# Nanobody variants against Barstar

The target is Barstar (barnase inhibitor) from Kribbella.

Target sequence: MSYELVFWQQSASQTLDPESIYQELMDERGSVPGLNDIPVDAFLDALVASFPGASREANGASEWLTWVSPTQRAGLEVTWSRHHLRADCRGMSGDNMNRIVNVAIGLGCPLYDPQVGERFAFDGH

Starting nanobody, numbered sequentially: EVQLLESGGGEVQPGGSLRLSCAASGFTLFWYIMSWYRQAPGKQREWVSTIVLLGSTWYAESVKGRFTISRDNAKNTLYLQMSSLRAEDTAVYYCAKETFNLRNPGTPRPSVDYWGQGTLVTVKP

Every structure and binding effect described here is computed rather than measured.

## Round 1

The binder's F100 rests against target V101, I105 and F120, and its backbone hydrogen-bonds to target N98. What does F100N do?

Prediction: The modelled interface deteriorates, with no reliable pose. Polar asparagine probably suits this hydrophobic patch poorly. The starting design remains the incumbent, the best so far and the basis for the next mutation.

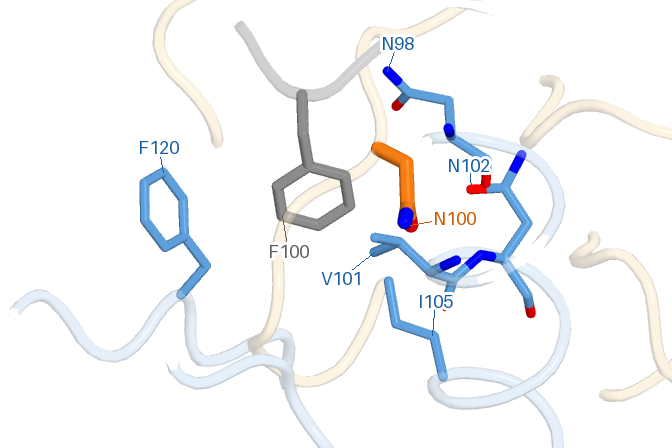
F100N overlaid on the earlier pose near target V101, I105 and F120, with the old side chain gray, the new orange and target residues blue. In every panel, a dashed line is a polar contact in that particular model; the discussion ignores those that don't recur across predictions.

## Round 2

What if F100V offers the same patch a valine?

Prediction: Again the modelled interface deteriorates and the pose is uncertain, so F100 stays. Valine is hydrophobic but may be too short to fill the space.

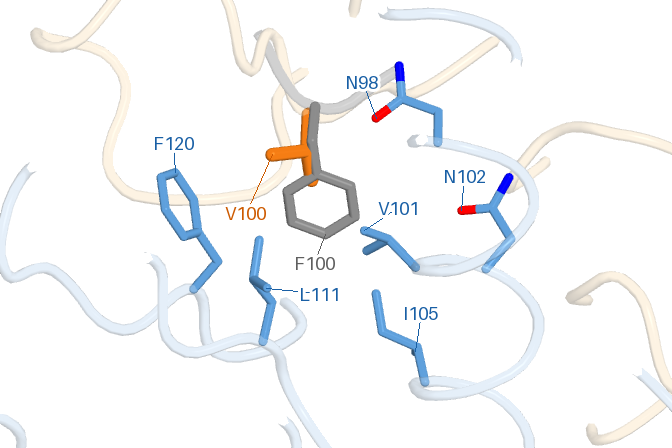
F100V beside target V101, I105 and F120.

## Round 3

The binder's T50 lies against target F122. How does T50L fare?

Prediction: Leucine makes the modelled interface deteriorate and is dropped. No dependable placement emerges, but this framework position may lack room for a larger residue.

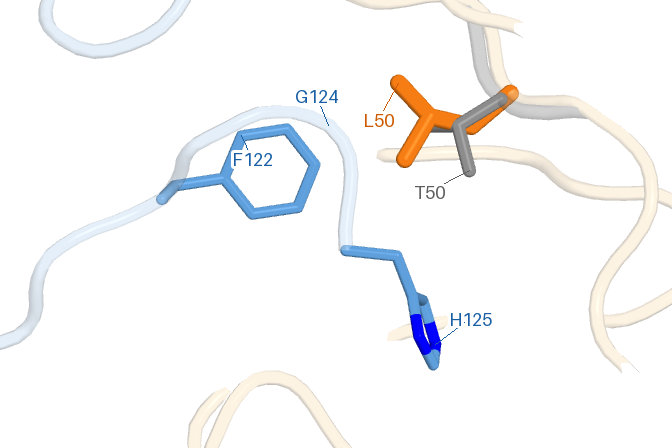
T50L overlaid on the earlier pose, near target F122, G124 and H125.

## Round 4

What follows from P108F, at a CDR3 proline that only grazes target F120 and A121?

Prediction: The modelled interface deteriorates, leaving the binder's position unsettled. P108 stays; it may shape the loop, or phenylalanine may be too bulky.

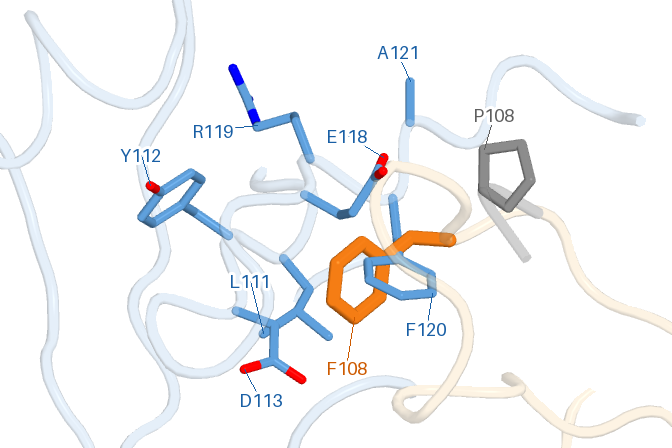
P108F overlaid on the earlier pose, near target E118, F120 and A121.

## Round 5

The binder's Y32 brushes target D95, R99 and N102, its E98 skims target H125, and its P110 rests on target F122. What do Y32N, E98A and P110V do together?

Prediction: The modelled interface deteriorates, and none is kept. Without a trustworthy pose or separate variants, no single mutation can be blamed.

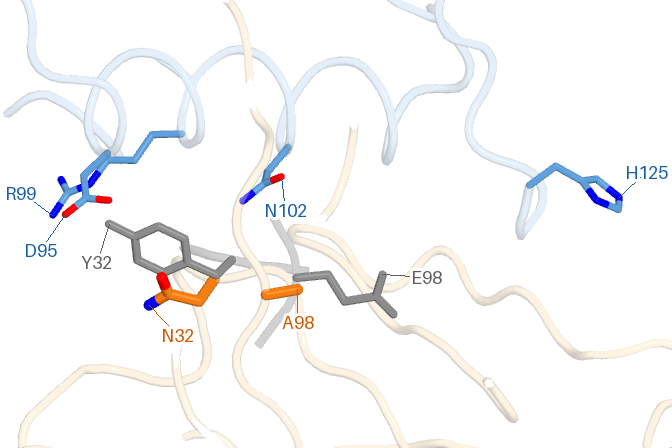
Y32N and E98A with target D95, R99, N102 and H125.

## Round 6

What happens when T50R replaces the threonine next to target F122?

Prediction: As with leucine, the modelled interface deteriorates and no clear pose forms. T50 stays. Both replacements are larger, which suggests limited space.

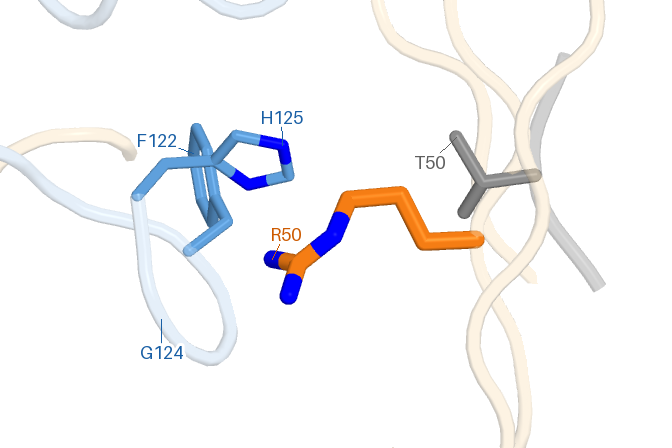
T50R beside target F122, G124 and H125.

## Round 7

The binder's W31 touches target A49, S50 and R99, its W58 target F122 and G124, and its L102 target M97. The W31 and L102 backbones hydrogen-bond to target N102 and Y3, respectively. What about W31F, W58E and L102S?

Prediction: With these the modelled interface deteriorates, and the incumbent stands. The pose is unresolved, but each mutation removes nonpolar surface, which may cost packing.

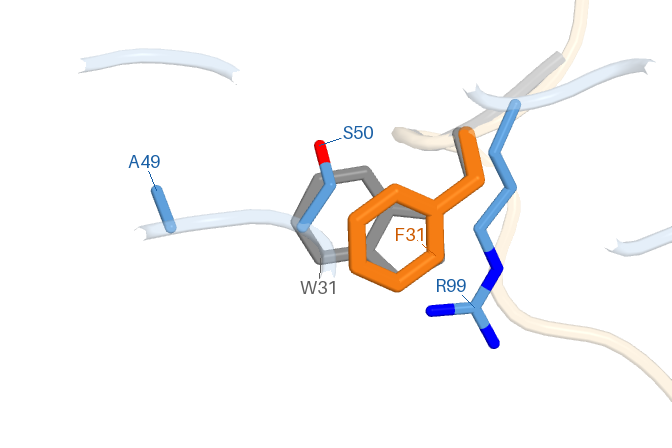
W31F overlaid on the earlier pose, near target A49, S50 and R99.

## Round 8

The binder's S56 hydrogen-bonds to the target's G106 backbone, its L102 meets target Y3 and M97, and its T107 grazes target F120. How do S56Y, L102V and T107A fare?

Prediction: The modelled interface deteriorates and the set is discarded. Losing serine's hydrogen bond or leucine's reach could matter, though there is no reliable structure to check.

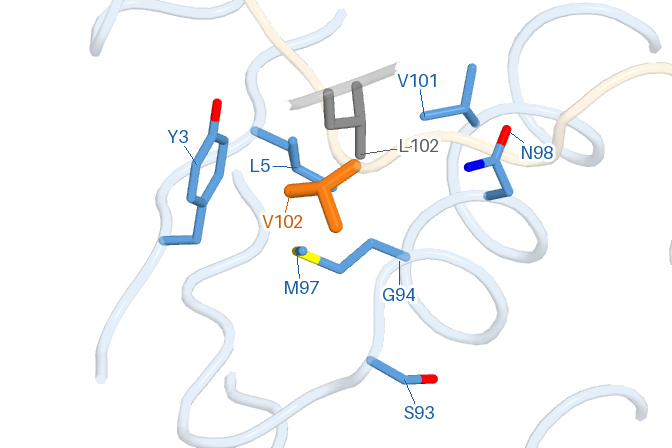
L102V overlaid on the earlier pose, near target Y3, L5 and M97.

## Round 9

W31P, Y32F and L102Y alter residues that respectively lean on target S50, brush target D95 and contact target M97. What results?

Prediction: The modelled interface deteriorates without settling on a pose, so the incumbent remains. Proline might distort the backbone that bonds to target N102, but its effect is not isolated.

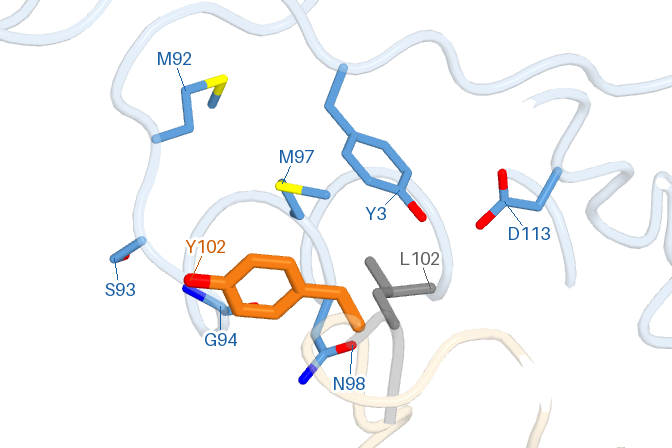
L102Y near target Y3, M92 and M97.

## Round 10

The binder's L53 sits against target N102 and V103, while its G106 hardly reaches target E118. What do L53G and G106R bring?

Prediction: The modelled interface improves greatly, and both enter the incumbent. G53 makes a backbone hydrogen bond to target N102, whereas R106 has no lasting contact. The binder's V52 and W58 now reach target I105, and its L54 reaches target V103. Its W31 loses target A49, and its I33 loses target N102. Removing the leucine side chain plausibly lets CDR2 settle closer to the helix, although neither mutation is tested alone.

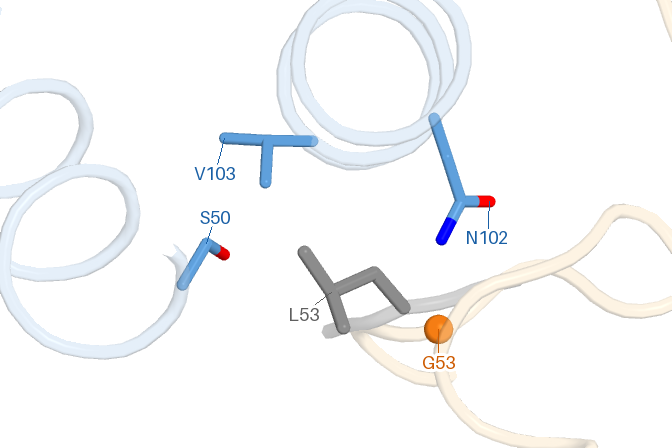
L53G with target S50, N102 and V103.

## Round 11

The binder's W58 now spans target I105, F122, D123 and G124, and its F100 still covers target V101, I105 and F120. What do W58D and F100V do?

Prediction: The modelled interface deteriorates sharply, and both are rejected. No credible pose remains, perhaps because so much hydrophobic cover around target I105 is removed.

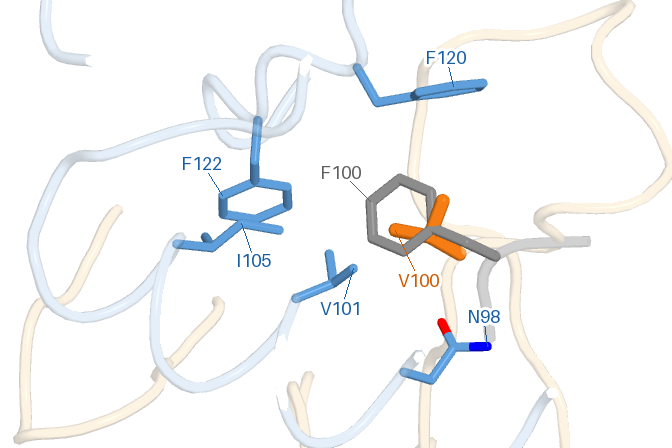
F100V near target V101, I105, F120 and F122.

## Round 12

The binder's F100 and P108 both now press on target F120. How does F100A with P108L fare?

Prediction: The incumbent holds, as the modelled interface deteriorates severely and placement becomes doubtful. Alanine probably leaves the patch underfilled, and losing proline may add to the cost.

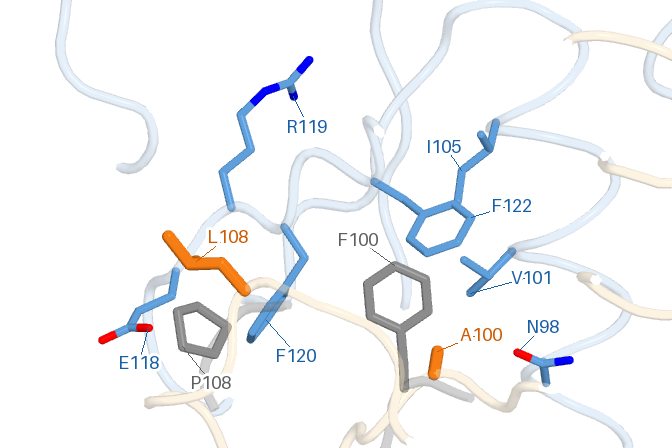
F100A and P108L near target V101, I105 and F120.

## Round 13

The binder's G53 and L102 make backbone hydrogen bonds to target N102 and Y3, respectively, and the leucine touches target M97. What about G53K and L102Y?

Prediction: The modelled interface deteriorates markedly, with no convincing pose, and neither is retained. Lysine may obstruct CDR2's close approach, but L102Y also belongs to an earlier losing set.

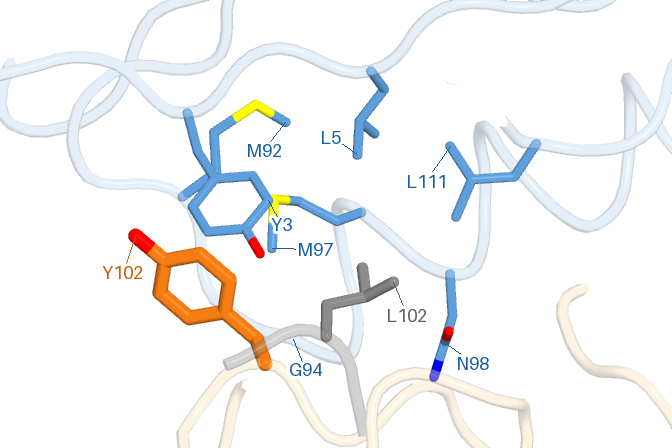
L102Y beside target Y3, L5 and M97.

## Round 14

The binder's F30 backbone hydrogen-bonds to target N102, its Y32 to target D95, and its V52 touches target I105. What follows from F30Y, Y32F and V52Y?

Prediction: The modelled interface deteriorates greatly, so the incumbent is unchanged. Phenylalanine lacks the hydroxyl to bond with target D95, and tyrosine may crowd position 52, but the uncertain pose confirms neither idea.

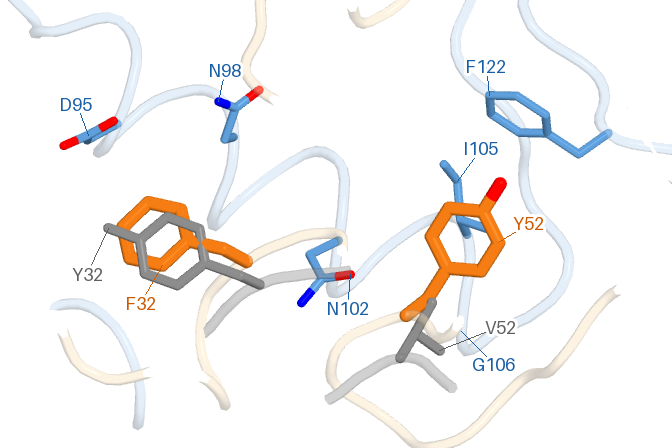
V52Y and Y32F with target D95, N102 and I105.

## Round 15

The binder's W31 lies against target S50 and R99, its backbone bonded to target N102. What does W31L do?

Prediction: The modelled interface improves by a wide margin, giving a new incumbent. L31 keeps those contacts, while neighbouring Y32 gains packing and a hydrogen bond with target R99. The smaller side chain may let CDR1 fit more snugly, apparently outweighing a new like-charge approach between the binder's D113 and target D95.

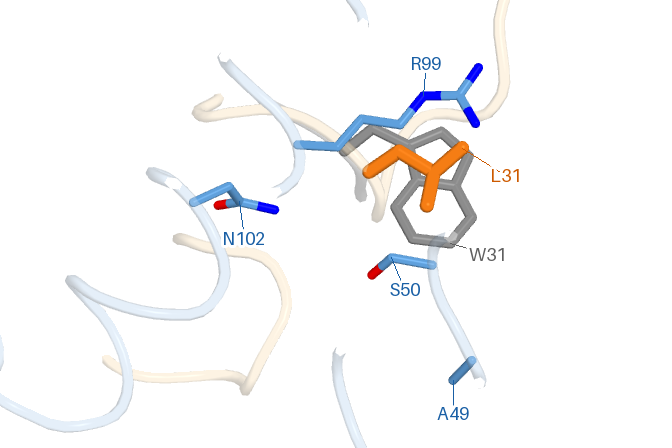
W31L with target A49, S50, R99 and N102.

## Round 16

The binder's I33 and P110 both contact target F122. How do I33W and P110S fare?

Prediction: Together they make the modelled interface deteriorate steeply, and are dropped. The pose is unreliable; tryptophan may overcrowd the site, while serine offers little nonpolar surface.

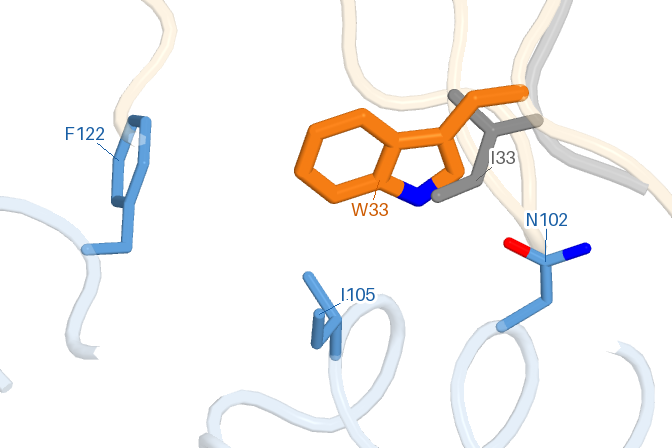
I33W near target N102, I105 and F122.

## Round 17

The binder's F100 covers target V101, I105 and F120, and its P110 meets target F122. Its R103 touches target Y3 and M97 and hydrogen-bonds to Y3 and the target's M92 backbone. What do F100I, R103K and P110V do?

Prediction: The modelled interface improves, and all three are kept. I100 retains the backbone bond to target N98 and nestles against target N98, V101 and F120, giving up I105. K103 holds only target Y3, while V110 reaches target F120, F122 and H125.

Nearby, the binder's R109 gains a salt bridge with target E118 and contacts target F120, which the binder's P105 and P108 release. Its T99 trades packing for a hydrogen bond with target N98. CDR3 seems to repack, with isoleucine perhaps supplying bulk that valine lacks at position 100, but no mutation earns the credit alone.

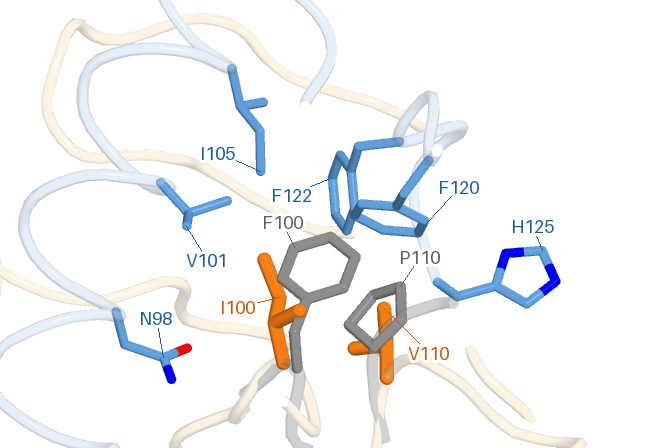
F100I and P110V with target N98, V101, F120, F122 and H125.

## What does this target want from a binder?

The best design comes from round 17 and carries W31L, L53G, F100I, R103K, G106R and P110V. Its modelled interface is confidently placed and greatly improved over the start.

Final sequence: EVQLLESGGGEVQPGGSLRLSCAASGFTLFLYIMSWYRQAPGKQREWVSTIVGLGSTWYAESVKGRFTISRDNAKNTLYLQMSSLRAEDTAVYYCAKETINLKNPRTPRVSVDYWGQGTLVTVKP

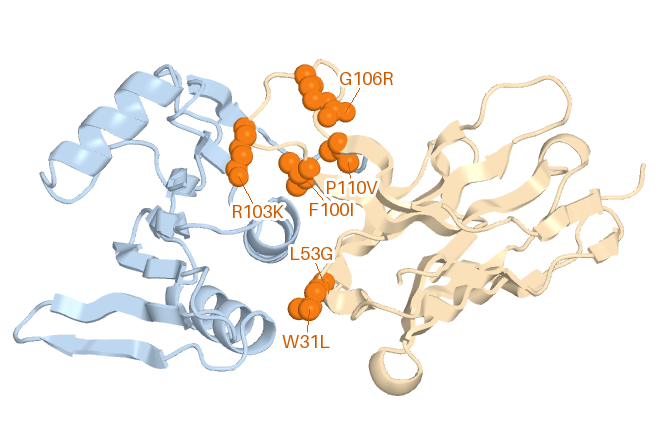
The final complex, with the target pale blue, the binder pale orange and side chains that differ from the start as orange spheres.

The predictions favor hydrophobic cover over target V101, I105, F120 and F122, supplied by the binder's I33, V52, W58, I100 and V110. Position 100 appears to need a sizeable nonpolar side chain. Leucine is preferred to tryptophan at 31, and the binder's L54 and L102 extend the packing to target L107 and M97, respectively.

Polar contacts complete the modelled fit. The binder's backbone bonds to target N102 from positions 30, 31 and 53, to target N98 from 100, and to target Y3 from 103. Its Y32 hydrogen-bonds to target D95 and R99, its K97 pairs with target D95, and its R109 with target D113 and E118.

The predictions disfavor small or polar residues at 100, larger residues at 50, and phenylalanine at 108. Acidic residues at 58, added bulk at 33, 52 or 53, and replacements for L102 also look unfavorable, though that evidence comes only from combined mutations.